The target is a DNA-binding transcriptional MerR regulator from Micrococcales.

Target sequence: MLIGDLAAAAGVTAKTIRFYESAGVLPMPARQASGYREYDHRAVDRLAFVKAAQAAGLTLAEVVEVVSARESSGAPCEHVAAVLAQHASELEQRIAELTALLAQVRQLGDRAKTLNPSECTPSQVCHLIPVP

Starting minibinder sequence: GRRRRQRAIRRLKRFRYNVVSAWESALKAEKALKDSGDKSGEVQGALAAVSAAQDSLDDQYIAASREIRRLQ

A model of the two together, with the target as the first chain:
Amino acid sequence: MLIGDLAAAAGVTAKTIRFYESAGVLPMPARQASGYREYDHRAVDRLAFVKAAQAAGLTLAEVVEVVSARESSGAPCEHVAAVLAQHASELEQRIAELTALLAQVRQLGDRAKTLNPSECTPSQVCHLIPVP
Amino acid sequence: GRRRRQRAIRRLKRFRYNVVSAWESALKAEKALKDSGDKSGEVQGALAAVSAAQDSLDDQYIAASREIRRLQ
Repeated sequence: MLIGDLAAAAGVTAKTIRFYESAGVLPMPARQASGYREYDHRAVDRLAFVKAAQAAGLTLAEVVEVVSARESSGAPCEHVAAVLAQHASELEQRIAELTALLAQVRQLGDRAKTLNPSECTPSQVCHLIPVP
Repeated sequence: GRRRRQRAIRRLKRFRYNVVSAWESALKAEKALKDSGDKSGEVQGALAAVSAAQDSLDDQYIAASREIRRLQ
């Protein structure tokens, strides 16, 4: 298939397909006699992997590292496991941060239920915000 | 020496990582501009700028990769 067909099938731009070739995510395609790039099922399968990895929460930069991991140890599964473990750790940290933020928002909301307008003084910006 | 060469390779690999991150940011910007439905000259100019940035990022990735190969 030609680059336009591959791009449409994968839901990416042709410029992105060319960048993936440059970055080693896709193998270099064969050329037709006319000089056009010709892609096969390997390109389709690789793009499906990229989309699946991004859906699992990997950044594009992480996906590029995973695909090129054969340069390091020849153990791409070990590199993938390390990247996924790091991503899971980052997600756990983000969940904890959001959980703390949610608790703060709920605490402010509880204070607002017990206040009336006369408790605000001209010398205060907003007494709902805790200050030392 | 060997330590200086390895440090240069690590810095170039970090640079390539950042190029890919910038490419992803450019993709998000392109999607947001297209999804706006706005066809003004300002939006078309922004799309052209994003396209030019992607061309530059691709060139930078290739150049960094060539330099890593030269140092190895």

Every structure and effect described here comes from computational prediction, and none has been confirmed by experiment.

## Step 1: Trp23

Changing the binder's tryptophan 23 to phenylalanine greatly improves the modelled interface, and the change is carried forward. From the binder's first helix, the tryptophan lies against the target's Lys15, Thr16 and Phe19. Phenylalanine gives up Lys15 but keeps the other two. The contacts alone do not explain the gain, though a single ring may sit more comfortably here than the larger indole.

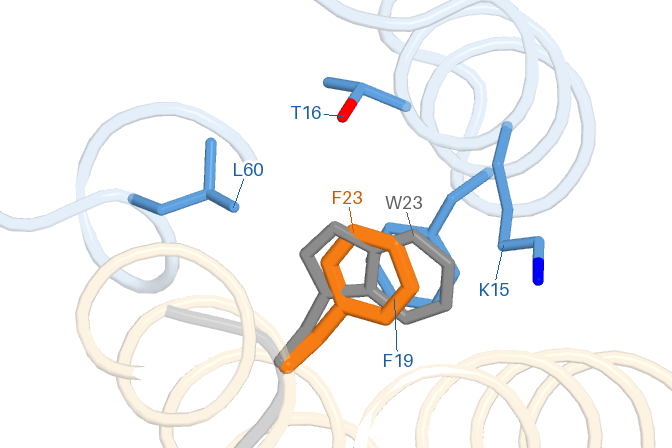
Binder tryptophan 23 (gray) to phenylalanine (orange), with the target's Lys15, Thr16, Phe19 and Leu60 in blue. Each close-up shows one of several predicted models, with close polar atoms joined by dashes; only those that persist from model to model count as bonds in the text.

## Step 2: Glu24

With glutamate 24 to tyrosine, also in the binder's first helix, computed binding goes down sharply. The glutamate hydrogen-bonds to the target's Gln54 and to the backbone of its Leu60, while also resting against that leucine. The variant has no reliable predicted pose. A bulky, neutral ring probably cannot reproduce the bonds of a carboxylate, and Glu24 stays.

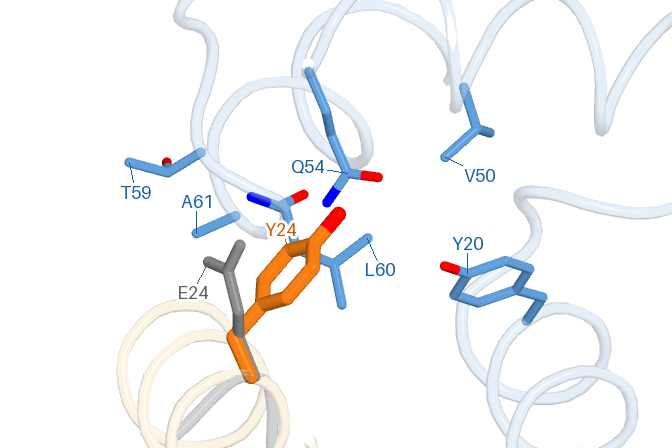
Binder glutamate 24 to tyrosine, overlaid on the earlier pose near the target's Gln54, Thr59 and Leu60.

## Step 3: Asp58

The modelled interface deteriorates badly on changing aspartate 58 to tryptophan in the binder's second helix. In the best design so far, the aspartate touches the target's Phe19 and hydrogen-bonds to its Ser22. With tryptophan, the binder cannot be placed with confidence, perhaps because the fused rings are too large to fit while preserving that bond. The change is dropped.

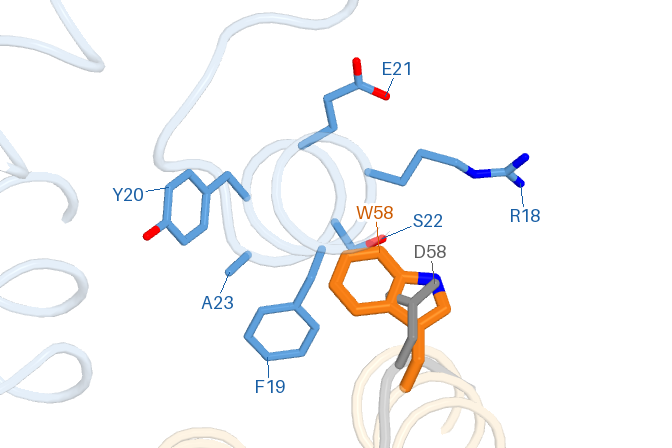
Binder aspartate 58 to tryptophan, superimposed on the earlier pose beside the target's Arg18, Phe19 and Ser22.

## Step 4: Leu57

Leucine 57 to valine, in the binder's second helix, sends computed binding far down and is discarded. The leucine only grazes the target's Phe19, so direct contact hardly explains why the variant's position becomes uncertain. Valine branches close to the backbone and suits helices less well, which may disturb the binder's own fold.

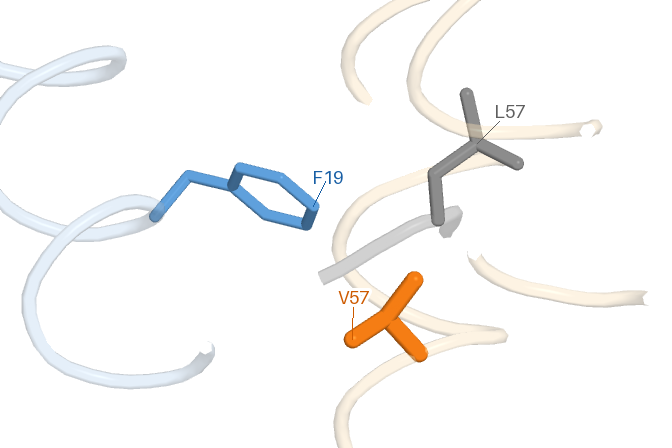
Binder leucine 57 to valine, shown in the earlier pose with the target's Phe19.

## Step 5: Glu24

The binder's glutamate 24 changes to alanine, and the modelled interface deteriorates severely. A methyl group cannot make the glutamate's hydrogen bonds to the target's Gln54 and Leu60 backbone, and no dependable pose emerges. Since a small side chain fails as a large one does, the missing polar bonds are a likelier cause than crowding. Glutamate is retained.

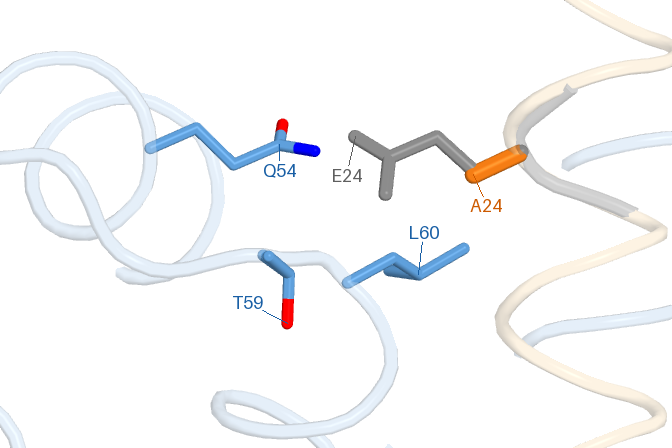
Binder glutamate 24 to alanine, mapped onto the earlier pose with the target's Gln54, Thr59 and Leu60.

## Step 6: Tyr61

Computed binding goes down steeply with tyrosine 61 to isoleucine in the binder's second helix. The tyrosine spreads across the target's Phe19, Ser22 and Ala23, whereas the variant lacks a well-defined placement. Hydrophobic character alone seems insufficient for this patch, which may need the reach and flat face of a ring. Tyr61 remains.

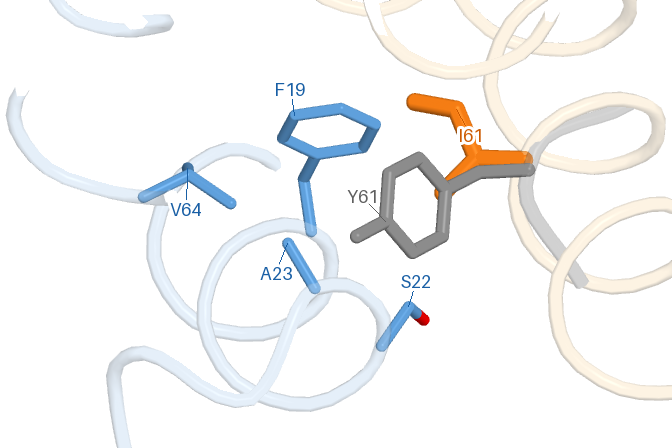
Binder tyrosine 61 to isoleucine, overlaid on the earlier pose by the target's Phe19, Ser22, Ala23 and Val64.

## Step 7: Asp58

Changing the binder's aspartate 58 to isoleucine makes the modelled interface deteriorate greatly, so the best design so far stands. Isoleucine has no polar group to take over the hydrogen bond to the target's Ser22. That loss, perhaps with an awkward branched shape beside the target's Phe19, could be why the complex is no longer predicted with confidence.

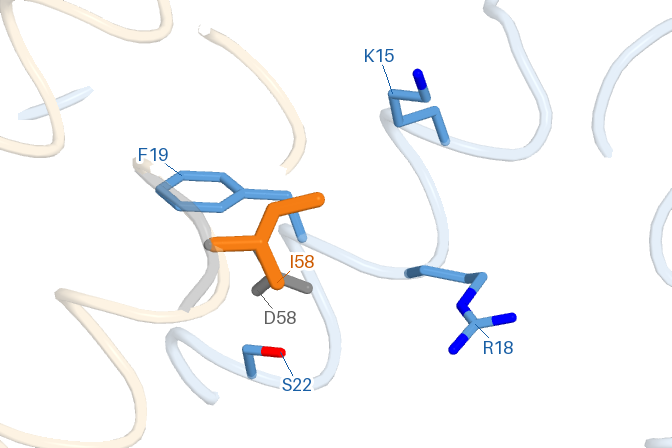
Binder aspartate 58 to isoleucine, set in the earlier pose among the target's Lys15, Arg18, Phe19 and Ser22.

## Step 8: Asp58

With the binder's aspartate 58 changed to histidine, computed binding goes up, and this becomes the best design so far. Histidine keeps the contact with the target's Phe19 and the hydrogen bond to its Ser22, and adds packing against Arg18 and Ser22 on the same target helix. Nearby, the binder's Ile62 eases away from that serine. Set beside tryptophan and isoleucine, the result suggests that this site favors a compact ring that covers more surface and still makes the hydrogen bond.

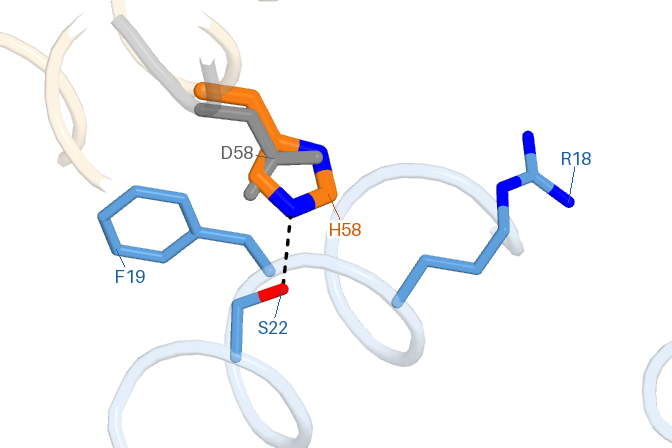
Binder aspartate 58 to histidine, with the target's Arg18, Phe19 and Ser22.

## Step 9: Tyr61

Tyrosine 61 to valine in the binder causes a large deterioration of the modelled interface and is not kept. The prediction gives no trustworthy arrangement of the two chains. Like isoleucine, valine is branched and has no ring, and it is probably too short to cover the target's Phe19, Ser22 and Ala23 as tyrosine does.

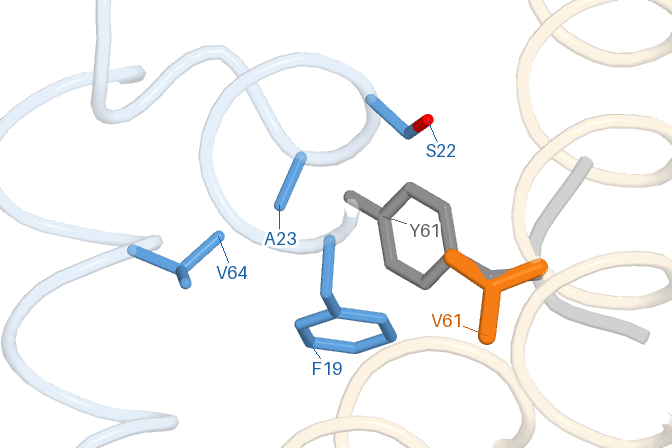
Binder tyrosine 61 to valine, superimposed on the earlier pose near the target's Phe19, Ser22, Ala23 and Val64.

## Step 10: Asp55

Computed binding goes down when aspartate 55 changes to asparagine in the binder's second helix. The salt bridge with the target's Lys15 gives way to a hydrogen bond with the same residue. The two side chains are nearly the same size, so the negative charge is most likely what matters. Asp55 is kept.

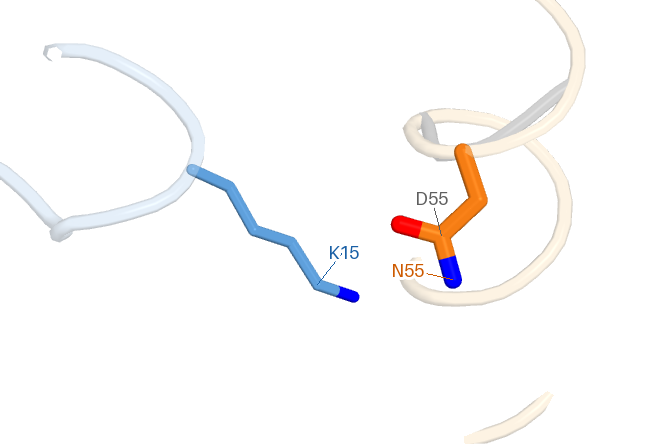
Binder aspartate 55 to asparagine, beside the target's Lys15.

## Step 11: Ile62

Isoleucine 62 to valine, further along the binder's second helix, leaves the modelled interface essentially unchanged. With His58 in the binder, either side chain only brushes the target's Ser22, so trimming a carbon apparently removes little of use. The best design so far keeps isoleucine.

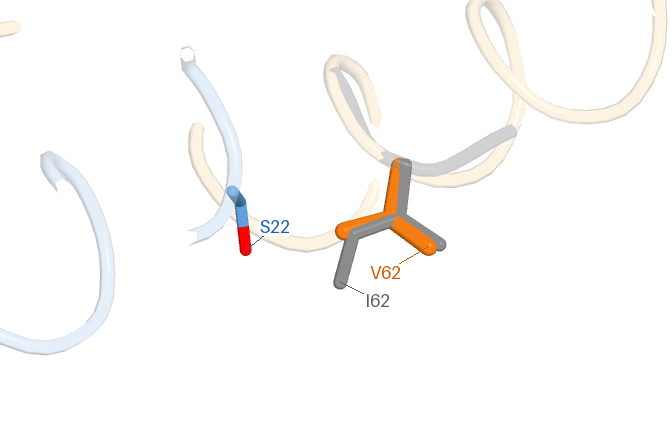
Binder isoleucine 62 to valine, near the target's Ser22.

## Step 12: Leu57

On changing the binder's leucine 57 to methionine, computed binding holds about level, and leucine stays. Both make only marginal contact with the target's Phe19. Methionine shares leucine's liking for helices and is longer than valine, which fits the idea that this position mainly supports the binder's own structure.

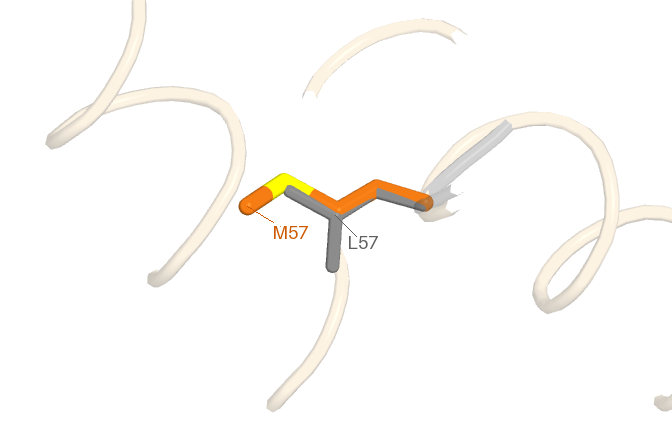
Binder leucine 57 to methionine, with no target residue close enough to be drawn.

## Step 13: Phe23

The modelled interface deteriorates sharply with the binder's phenylalanine 23 changed to leucine. The ring sits against the target's Thr16 and Phe19, and without it the binder's placement is in doubt. Leucine is also hydrophobic, so the flat aromatic surface next to the target's Phe19 is probably what is missed. The change is set aside.

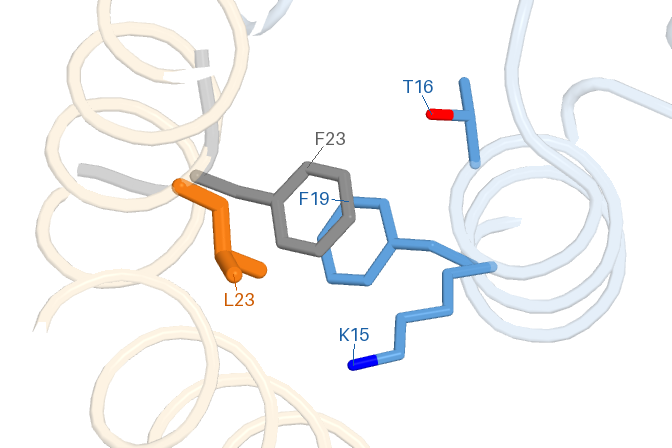
Binder phenylalanine 23 to leucine, shown in the earlier pose with the target's Lys15, Thr16 and Phe19.

## Step 14: Phe23

Changing the binder's phenylalanine 23 to arginine takes computed binding a long way down, and Phe23 stays. The variant has no convincing pose. Arginine removes the ring that meets the target's Thr16 and Phe19 and would bring a positive charge near its Lys15, either of which could contribute.

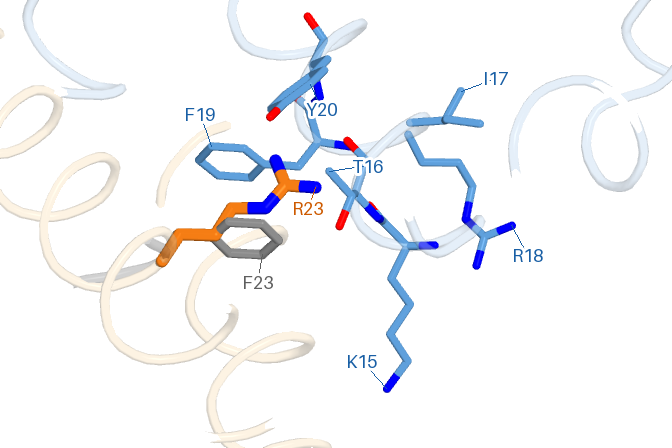
Binder phenylalanine 23 to arginine, overlaid on the earlier pose near the target's Lys15, Thr16, Arg18 and Phe19.

## Step 15: Glu24

When the binder's glutamate 24 changes to leucine, the modelled interface deteriorates heavily. Leucine could in principle lean on the target's Leu60, but its side chain cannot hydrogen-bond to that residue's backbone or to the target's Gln54, and the pose becomes unreliable. Together with tyrosine and alanine, this points to the carboxylate as the important feature. Glu24 remains in place.

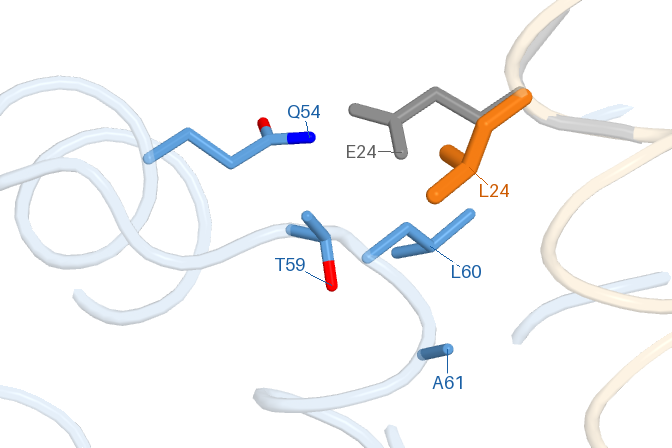
Binder glutamate 24 to leucine, mapped onto the earlier pose with the target's Gln54, Thr59, Leu60 and Ala61.

## Step 16: Ala8

Alanine 8 to glutamate, early in the binder's first helix, makes computed binding go up and is carried forward. Neither residue has a consistent contact with the target, so the contacts do not explain the gain. This stretch of the binder is rich in arginine, and a glutamate might steady the helix by offsetting some of that positive charge.

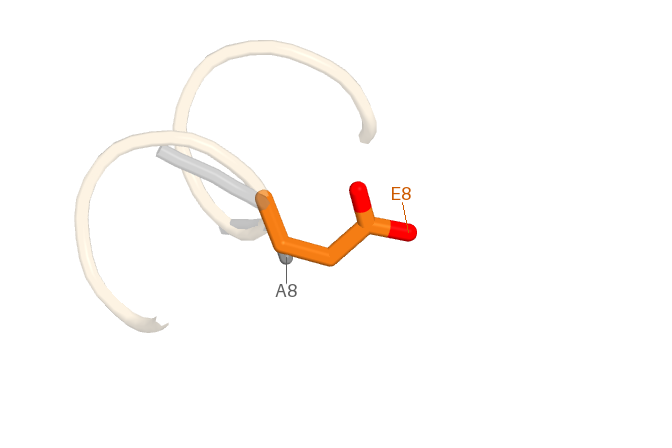
Binder alanine 8 to glutamate, with no target residue near enough to appear.

## Step 17: Ser21

The modelled interface deteriorates with serine 21 to phenylalanine in the binder's first helix, and serine is retained. Each side chain just skims the target's Ala61, leaving the cause unclear. The large hydrophobic ring may simply be left exposed at the rim of the interface.

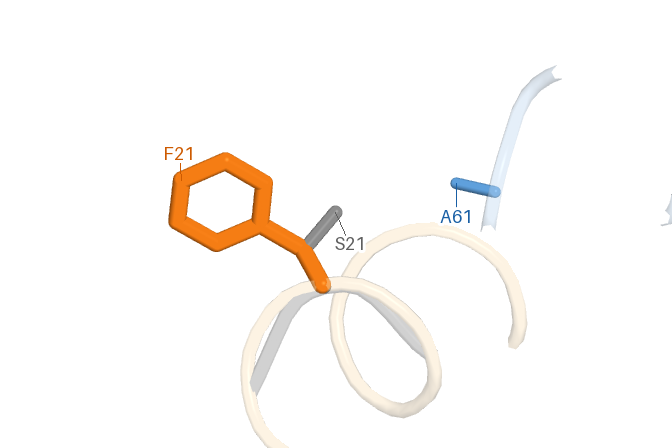
Binder serine 21 to phenylalanine, beside the target's Ala61.

## The resulting design

The best design overall combines tryptophan 23 to phenylalanine, aspartate 58 to histidine and alanine 8 to glutamate. Its modelled interface is greatly improved over the start and is predicted with confidence.

Final sequence: GRRRRQREIRRLKRFRYNVVSAFESALKAEKALKDSGDKSGEVQGALAAVSAAQDSLHDQYIAASREIRRLQ

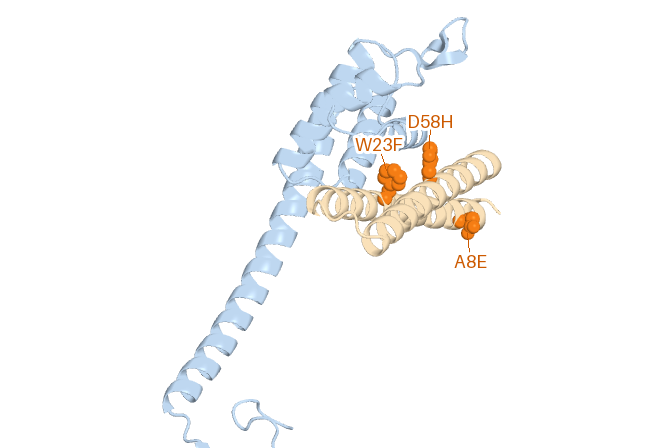
The whole final complex, with the target in pale blue, the binder in pale orange and the side chains that differ from the start as orange spheres.

## What the predictions favor

The predictions favor a binder that surrounds the target's Phe19 with well-fitted rings. At binder position 23, phenylalanine does far better than tryptophan, leucine or arginine. Position 61 prefers tyrosine to shorter, branched side chains. Position 58 does best with histidine, which reaches the target's Arg18 and hydrogen-bonds to its Ser22, while aspartate is workable and tryptophan and isoleucine are very costly.

Acidic residues appear to anchor this patch. The binder's Glu24 bonds to the target's Gln54 and Leu60 backbone and tolerates none of the replacements tried, and its Asp55 suits the target's Lys15 better than a neutral amide does. The binder's Tyr17 also lies against the target's Ala61 and Glu65, its Val20 against the target's Phe19, Leu60, Ala61 and Val64, and its Ser51 hydrogen-bonds to the target's Lys15, though no step tests these positions.

Outside the main contacts, the predictions favor glutamate at binder position 8 and accept leucine or methionine at 57 and isoleucine or valine at 62. They argue against valine at 57, phenylalanine at 21 and a neutral residue at 55, and strongly against giving up the rings at 23 and 61 or the carboxylate at 24.